The target is a PepSY-like domain-containing protein from Phaeodactylibacter sp. The sequence used here may be just one domain of it.

Target sequence: MKRYALLGILALFAGALLAQEEVPAVVEAAFAAHFPGAGFIEWEDVKDGIYEVDFEQDGKDMMAKFDADGNWVETEIEITETELPEAVWKAITAQFAGYSIDKVETEATTERPLAYKVRLKQKHAEVKVTFSTDGEILKKKEKSGE

The binder is a helical miniprotein of 82 residues.

Starting sequence: SKEFDRLLDEAFKKIKNIKDEIEKEKDKDPEKYKALQAVFSNRLKNPSRRLDRADGDVDRVKKLIKELEKMRAVAQIMIAAN

In silico complex, binder last:
């Protein structure tokens, strides 16, 4: 058997060994319907029948969540800090003086169509804050290592 | 936590090590390098984003480390072949 054929067979076996557990077909179909043309798709099965998918669309890094029945749960889209509403900027400046903005995402859920998740860092401290469009803090989570 | 930070560092090191081991094949064995890229290029694209979302969840980082260990084992088998 020629070497390139052996390498091809080995690569197919490697791909099969590394295949994740299959995502339910209804979940894959729901993803394709919500995000047509998405690329760089990677699924992660998390707890309790929730599936997370990382992907790229329109030049942006995104994550979405679906339940096992294919119902959409959540979408997060990475954005730049210049896309933050002024009210959120004011809230950060007033309440998190000395922190720098590390990462910004929009968050959409069935309960709230738009919020802003902001990762804020200071030397050895990190906090993730979810803001409403009006700059109200909806959720705040500090990293355990601060 | 100290455990979360240690595991996070371990995970990032594993990603780098896998990439470095594969890149060594580029000059040594270009046909094998091409086969390795076909298997691993997409699989190594998003692990850092998944680590960023872990939020101190030790179990999520441990699960990803297990996936990376499996990836490295498979890569080493391919590298050792022929």
């Amino acid at each position: 058997m020629k070497r390139y054929a052996l390498l091809g067979i080995l690569a197919l076996f490697a791909g099969a060994l590394l295949a994740q557990e299959e995502v339910p077909a209804v979940v894959e179909a729901a993803f394709a319907a919500h995000f047509p043309g998405a690329g760089f798709i990677e699924w992660e099965d998390v707890k309790d029948g929730i599936y997370e998918v990382d992907f790229e669309q329109d030049g942006k890094d995104m994550m979405a969540k679906f339940d096992a029945d294919g119902n959409w749960v959540e979408t997060e889209i990475e954005i730049t800090e210049t896309e933050l509403p002024e009210a959120v900027w004011k809230a950060i400046t007033a309440q998190f003086a000395g922190y720098s903005i590390d990462k910004v995402e929009t968050e959409a859920t069935t309960e709230r169509p738009l919020a802003y998740k902001v990762r804020l860092k200071q030397k050895h401290a990190e906090v993730k804050v979810t803001f409403s469009t009006d700059g109200e803090i909806l959720k705040k989570k500090e990293k355990s290592g601060e | 936590s100290k455990e979360f930070d240690r595991l996070l560092d371990e995970a990032f090191k594993k990603i780098k090590n896998i990439k470095d081991e594969i890149e060594k094949e580029k000059d040594k064995d270009p046909e094998k390098y091409k086969a390795l890229q076909a298997v691993f290029s997409n699989r190594l694209k998003n692990p850092s984003r998944r680590l960023d979302r872990a939020d101190g969840d030790v179990d999520r980082v441990k699960k990803l480390i297990k996936e990376l260990e499996k990836m490295r084992a498979v890569a080493q088998i391919m590298i050792a072949a022929n």

The site on the target has two parts: a largely hydrophobic helical stretch from Arg3 to Leu18, and a face of strands rich in acidic residues, with several basic ones. All structures and binding outcomes below come from computation, not from measurement.

## Mutant 1

The starting design takes two changes, leucine 8 to alanine and glutamate 67 to arginine. Leu8 has no steady target contact, and Glu67 only grazes target Gln20. The pair is computed to be favorable and becomes the running best. Arg67 lies against target Leu18 and Gln20, hydrogen bonds to the Leu18 backbone and forms a salt bridge with Glu42. Ala8 stays off the interface, so the new positive charge is the likelier cause, though the changes are not separated.

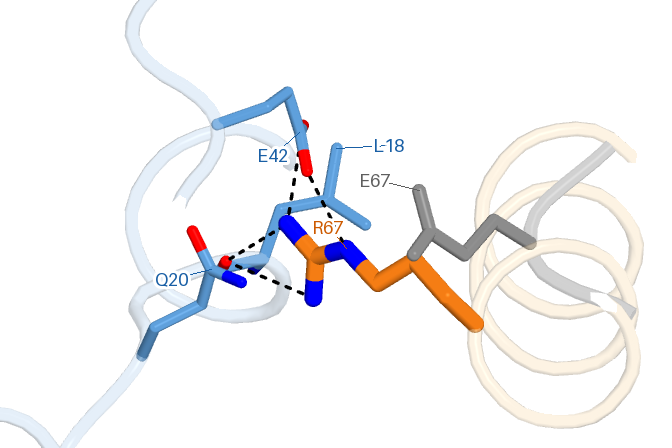
Glutamate 67 to arginine beside target Leu18, Gln20 and Glu42, with the old side chain gray, the new one orange and target residues blue. Only one of the repeated predictions is pictured each time, with dashes for its possible hydrogen bonds; only those that persist from model to model count as bonds in the text.

## Mutant 2

This mutant changes aspartate 55 to tyrosine, methionine 71 to tyrosine and methionine 78 to aspartate. Asp55 pairs with target Lys141, Met71 touches Glu42, and Met78 rests on Leu10, Ala11 and Ala14. The set is predicted to be very harmful and is dropped. No reliable pose emerges. A charge against the hydrophobic helix is a plausible cause, but either tyrosine could contribute.

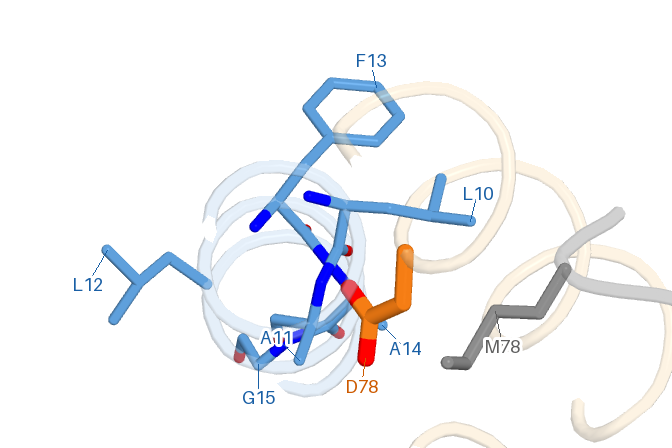
Methionine 78 to aspartate, laid onto the earlier pose, beside target Leu10, Ala11 and Ala14.

## Mutant 3

Next come arginine 50 to methionine and lysine 70 to glycine. Arg50 forms a salt bridge with target Glu44, and Lys70 hydrogen bonds to the Leu17 backbone. Together they are computed to be strongly unfavorable, so the running best stands. The binder cannot be placed with confidence. Neither replacement can make the old polar contact, and glycine may also loosen the binder's third helix.

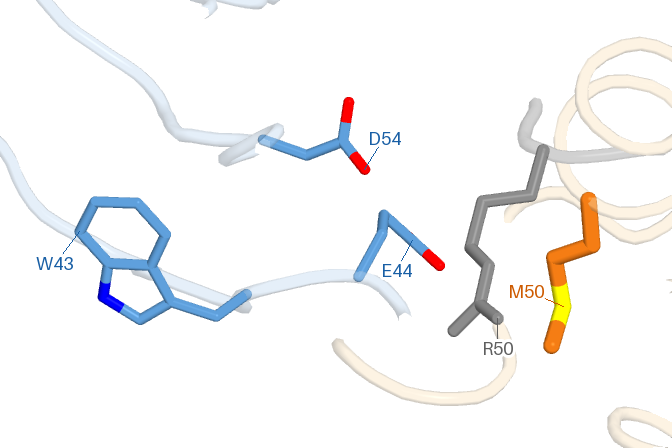
Arginine 50 to methionine near target Trp43, Glu44 and Asp54.

## Mutant 4

The changes are asparagine 46 to arginine, serine 48 to glutamate and arginine 67 to lysine. Asn46 bonds to the backbone of target Phe40 and touches Glu42 and Asp54. Ser48 has no steady partner, while Arg67 holds Leu18, Gln20 and Glu42. The combination is predicted to be harmful and is not kept. Arg46 retains the backbone bond, but Lys67 makes no lasting contact, and binder Arg49 loses its salt bridge with target Asp54. Either loss could account for the decline.

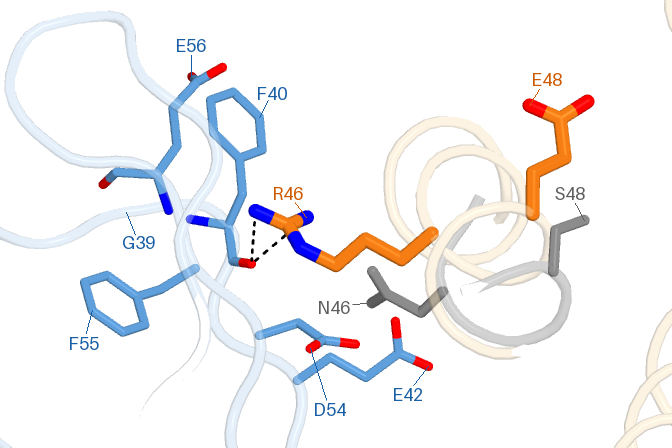
Asparagine 46 to arginine and serine 48 to glutamate near target Phe40, Glu42, Asp54 and Phe55.

## Mutant 5

Here asparagine 46 to histidine joins arginine 60 to glycine. Asn46 touches target Phe40, Glu42 and Asp54, while Arg60 bridges Glu44 and Glu52 and leans on Val46. The result is computed to be unfavorable, and both are discarded. His46 reproduces the asparagine's contacts, whereas Gly60 reaches nothing, which points to the missing arginine as the main cost.

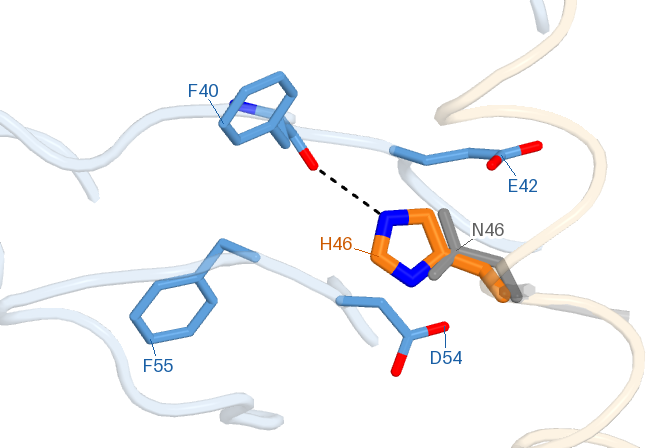
Asparagine 46 to histidine among target Phe40, Glu42, Asp54 and Phe55.

## Mutant 6

The only change is lysine 63 to phenylalanine, at a residue that hydrogen bonds to the backbone of target Asp45. It is predicted to be harmful and is left out. Phe63 lies against Asp45 but cannot donate that bond, and salt bridges from binder Arg50 to target Glu44 and from binder Arg53 to target Glu52 disappear. An aromatic ring seems poorly suited to this acidic edge.

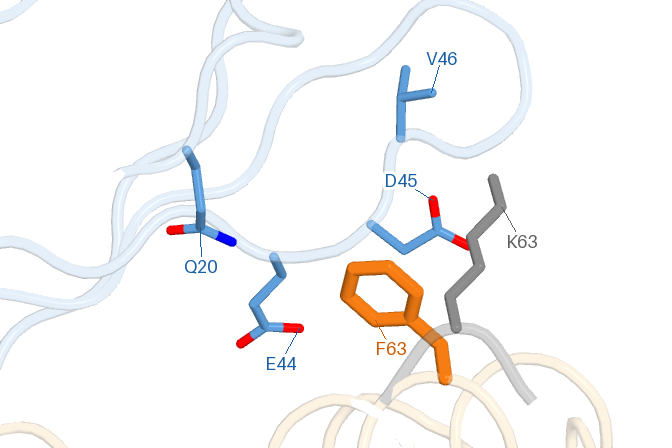
Lysine 63 to phenylalanine beside target Glu44, Asp45 and Val46.

## Mutant 7

This mutant combines arginine 53 to lysine with methionine 71 to glutamine. Arg53 forms salt bridges with target Glu52 and Asp54 and touches Met63, and Met71 touches Glu42. The pair is computed to be highly unfavorable and goes no further. Gln71 moves to target Leu18, while Lys53 merely touches Asp54. Lysine probably cannot span neighboring carboxylates as arginine's broad guanidinium group does, although the glutamine may share the blame.

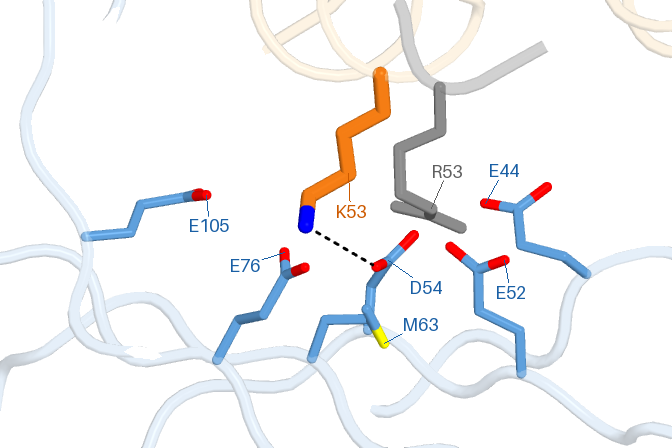
Arginine 53 to lysine near target Glu52, Asp54 and Met63.

## Mutant 8

Arginine 49 to valine is tested alone. Arg49 pairs with target Asp54, lies against Asp61 and hydrogen bonds to the Met62 backbone. The change is predicted to be very harmful, and the arginine stays. Val49 only brushes Asp54 and Asp61, apparently lacking both the reach and the charge that this spot needs.

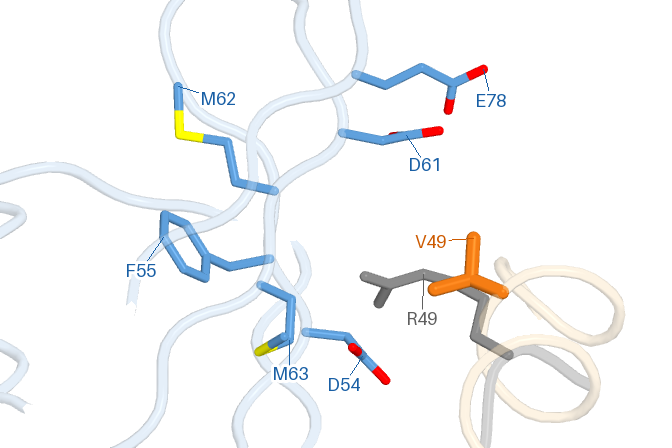
Arginine 49 to valine near target Asp54, Asp61 and Met62.

## Mutant 9

Arginine 67 to methionine replaces a residue that contacts target Leu18, Gln20 and Glu42. It is computed to be unfavorable and is not adopted. Met67 finds no steady partner, just as lysine found none in mutant 4. Neither length nor charge alone seems sufficient, suggesting that the guanidinium group matters.

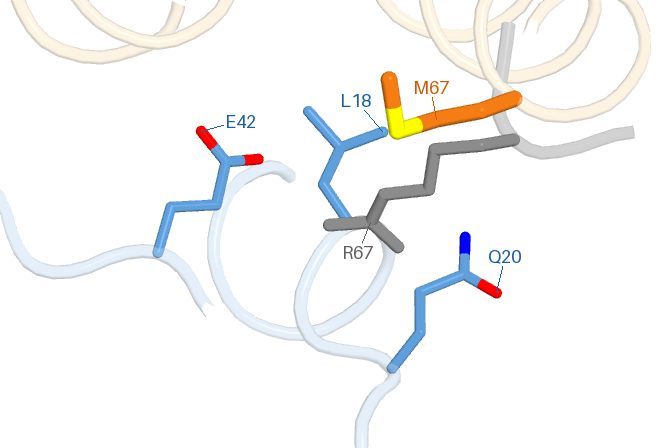
Arginine 67 to methionine beside target Leu18, Gln20 and Glu42.

## Mutant 10

The changes are glutamate 31 to leucine, arginine 43 to glutamate and arginine 60 to histidine. Glu31 skims target Arg3 and Leu7, Arg43 touches Leu18 and pairs with Glu42, and Arg60 bridges Glu44 and Glu52. The set is predicted to be severely harmful and is dropped. The model finds no dependable binding position. Removing positive charges and adding a negative one opposite the acidic strands is a likely reason, though no change is isolated.

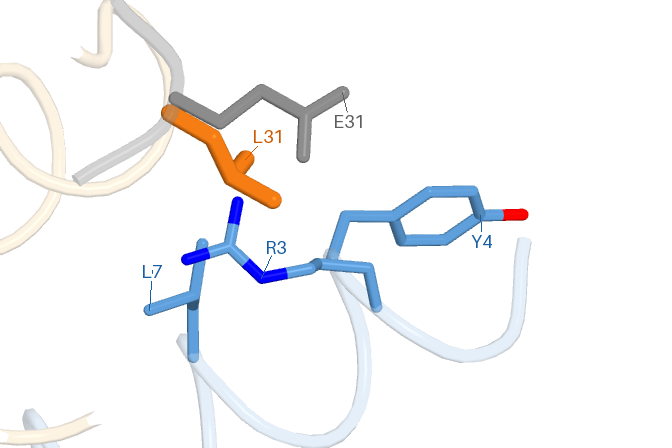
Glutamate 31 to leucine, laid onto the earlier pose, near target Arg3, Tyr4 and Leu7.

## Mutant 11

Aspartate 52 to glutamate comes with methionine 71 to leucine. Asp52 forms salt bridges with target Lys103 and Arg119 and bonds through its backbone to Lys128, while Met71 touches Glu42. The pair is predicted to be harmless but brings no clear gain, so it is not kept. Binder Glu52 preserves the aspartate's contacts, and Leu71 settles against target Leu18. This basic patch appears to accept either acid.

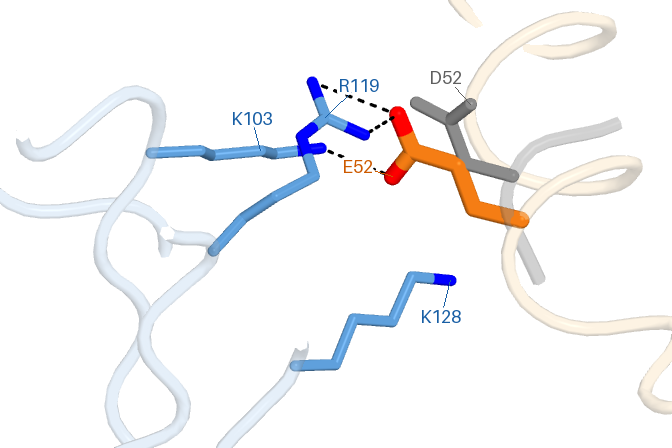
Aspartate 52 to glutamate among target Lys103, Arg119 and Lys128.

## Mutant 12

This mutant carries glutamate 31 to lysine, arginine 49 to lysine and lysine 70 to glutamate. Glu31 grazes target Arg3 and Leu7, Arg49 holds Asp54, Asp61 and Met62, and Lys70 bonds to the Leu17 backbone. The combination is computed to be strongly unfavorable, and the running best is unchanged. Lys31 touches target Tyr4, Lys49 pairs with Asp61 but gives up Asp54 and Met62, and Glu70 loses the backbone bond. Along with mutant 8, this suggests that position 49 needs arginine specifically, though the other changes may add to the damage.

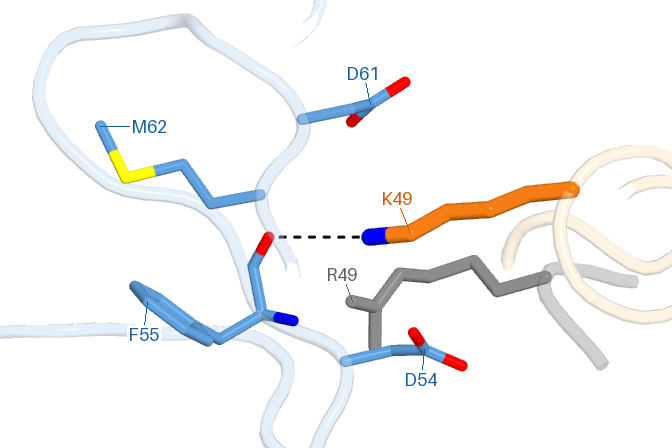
Arginine 49 to lysine, with the old binder laid onto the new pose, near target Asp54, Asp61 and Met62.

## Mutant 13

The changes are glutamine 37 to methionine, serine 41 to glycine and lysine 66 to alanine. None of the old residues has a steady target contact. The set is predicted to be helpful and becomes the running best. Met37 and Gly41 lightly touch target Phe40, and Ala66 remains uninvolved. Binder Arg43 shifts onto target Phe40, and binder Arg49 gains a salt bridge with Glu105. A better fit around Phe40 is possible, but these contacts do not clearly explain the gain.

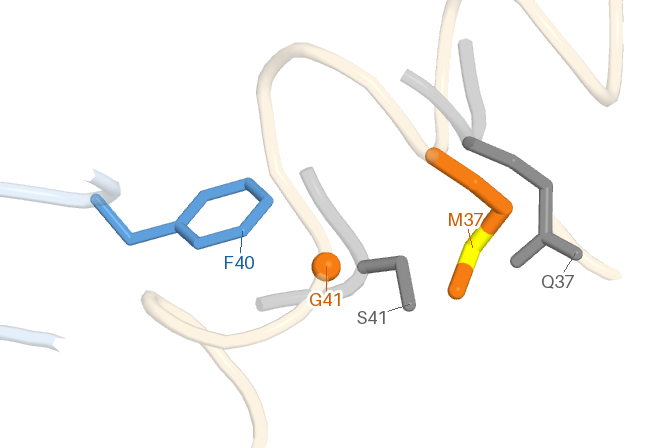
Glutamine 37 to methionine and serine 41 to glycine near target Phe40.

## Mutant 14

Glutamate 31 to alanine is paired with alanine 38 to valine. In the running best, Glu31 forms a salt bridge with target Arg3, and Ala38 grazes Phe40. The result is computed to be unfavorable, and neither is kept. Ala31 touches target Tyr4, while Val38 still makes only glancing contact. The lost salt bridge may be responsible, as may the rearrangement of binder Arg43 and Arg49, which leave target Phe40 and Glu105.

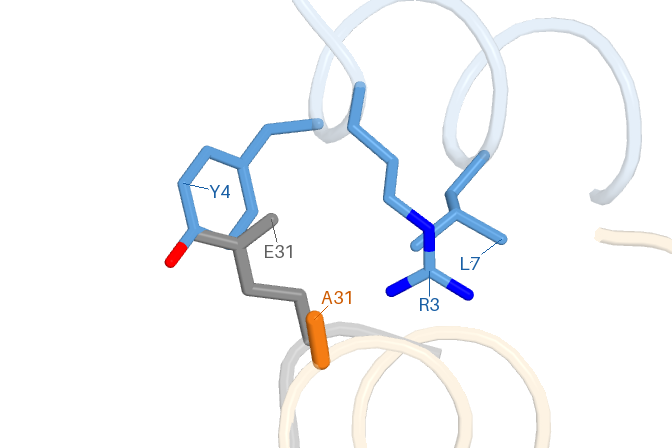
Glutamate 31 to alanine near target Arg3, Tyr4 and Leu7.

## Mutant 15

Proline 47 to glutamine alters a residue in the binder's second helix that has no steady target contact. The change is computed to be favorable and enters the running best. Gln47 hydrogen bonds to target Glu42, as binder Asn46 now does, while binder Arg43 leaves Glu42 for Leu18. The new bonds probably help, and removing a proline may also steady the helix.

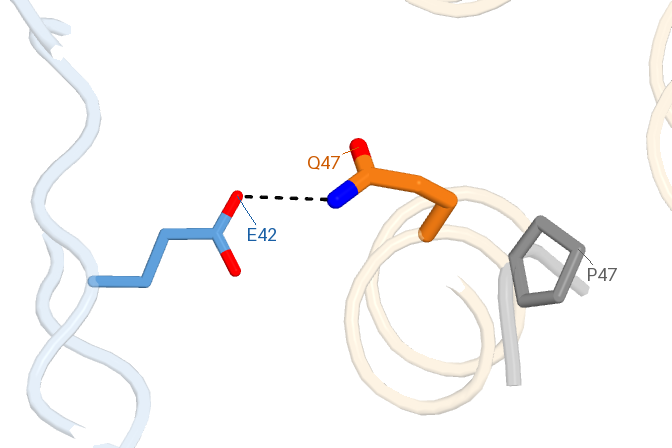
Proline 47 to glutamine beside target Glu42.

## Mutant 16

This mutant changes arginine 49 to glutamate and arginine 53 to proline. Both arginines pair with target Asp54. Arg49 also contacts Asp61 and Met62, and Arg53 contacts Glu52 and Met63. The pair is predicted to be very harmful and is discarded. No trustworthy complex is modelled. Glutamate would face acidic neighbors, and proline removes salt bridges and may distort the helix.

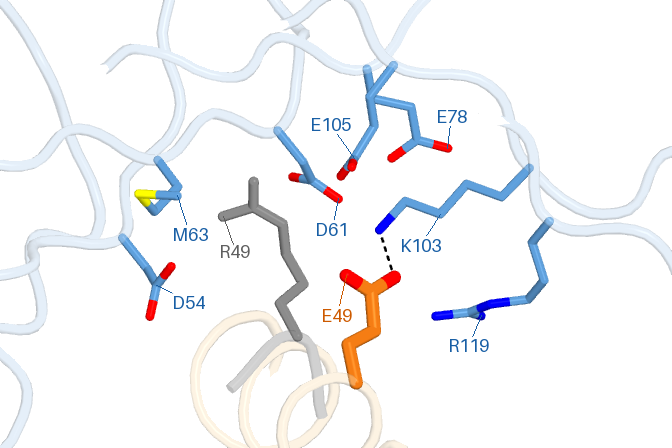
Arginine 49 to glutamate near target Asp54, Asp61 and Lys103.

## Mutant 17

The changes are methionine 71 to isoleucine and valine 74 to isoleucine. Met71 brushes target Leu18, and Val74 rests on Ala14 and Leu18. They are computed to be about neutral and are not carried forward. Ile71 remains marginal. Ile74 extends to target Leu17, but binder Met78 loses Leu10 and Ala14, so the gain and loss may cancel.

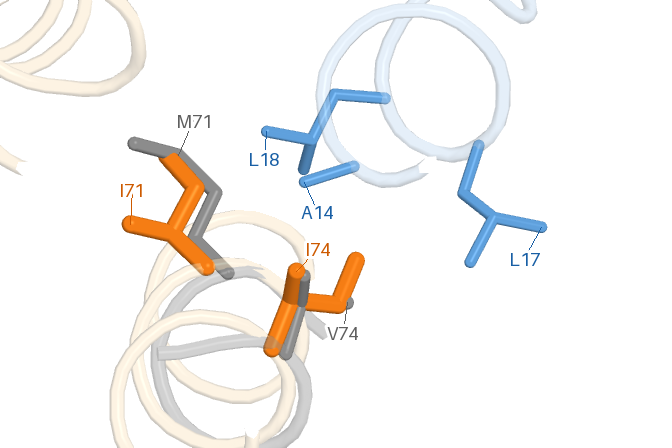
Valine 74 to isoleucine and methionine 71 to isoleucine near target Ala14, Leu17 and Leu18.

## Mutant 18

Valine 39 to isoleucine enlarges a side chain lying on target Ala11 and Ala14. It is predicted to make little difference, and valine stays. Ile39 keeps the same partners, and binder Lys32 reaches target Leu7, but binder Met78 comes away from the target helix. Extra bulk here seems to redistribute packing without improving it.

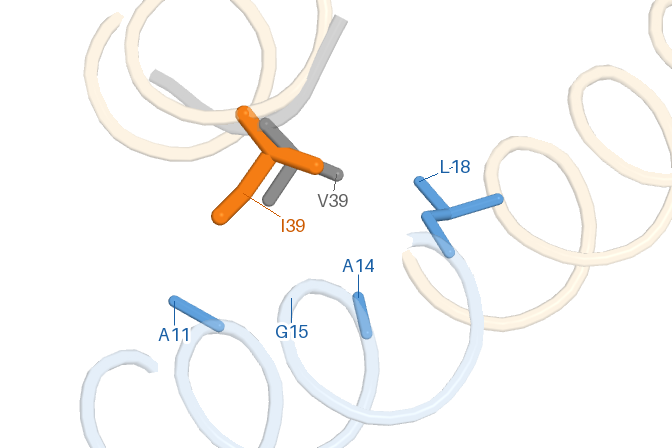
Valine 39 to isoleucine beside target Ala11, Ala14, Gly15 and Leu18.

## What the target wants

The best design overall is mutant 15. It carries leucine 8 to alanine, glutamine 37 to methionine, serine 41 to glycine, proline 47 to glutamine, lysine 66 to alanine and glutamate 67 to arginine. It is predicted to bind far better than the starting design, and its interface is modelled with confidence.

Final sequence: SKEFDRLADEAFKKIKNIKDEIEKEKDKDPEKYKALMAVFGNRLKNQSRRLDRADGDVDRVKKLIARLEKMRAVAQIMIAAN

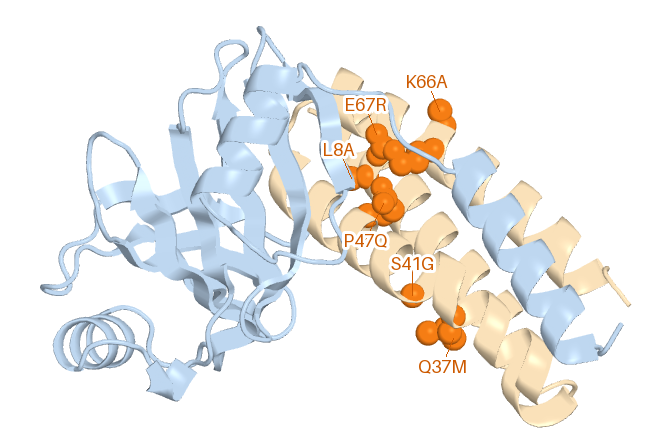
The final complex, with the target pale blue, the binder pale orange and side chains that differ from the start as orange spheres.

The predictions favor a cluster of binder arginines at 49, 50, 53 and 60, facing target Glu44, Glu52 and Asp54. The evidence is firmest for Arg49, since the others change only in combination. They also favor hydrogen bond donors on the binder: glutamine at 47 for target Glu42, and lysines at 63 and 70 for the target backbone. Arginine is preferred at binder position 67, although it shows no steady contact in the final model.

Opposite target Lys103 and Arg119, binder position 52 accepts aspartate or glutamate. Binder positions 39, 40, 74 and 78 cover the target helix with hydrophobic side chains, and moving up to isoleucine at 39 or 74 brings no predicted gain.

The predictions argue against placing acids opposite the acidic strands, treating lysine as a substitute for arginine, and replacing polar anchors with hydrophobic residues, glycine or proline. A charge against the hydrophobic part of the target helix also looks risky.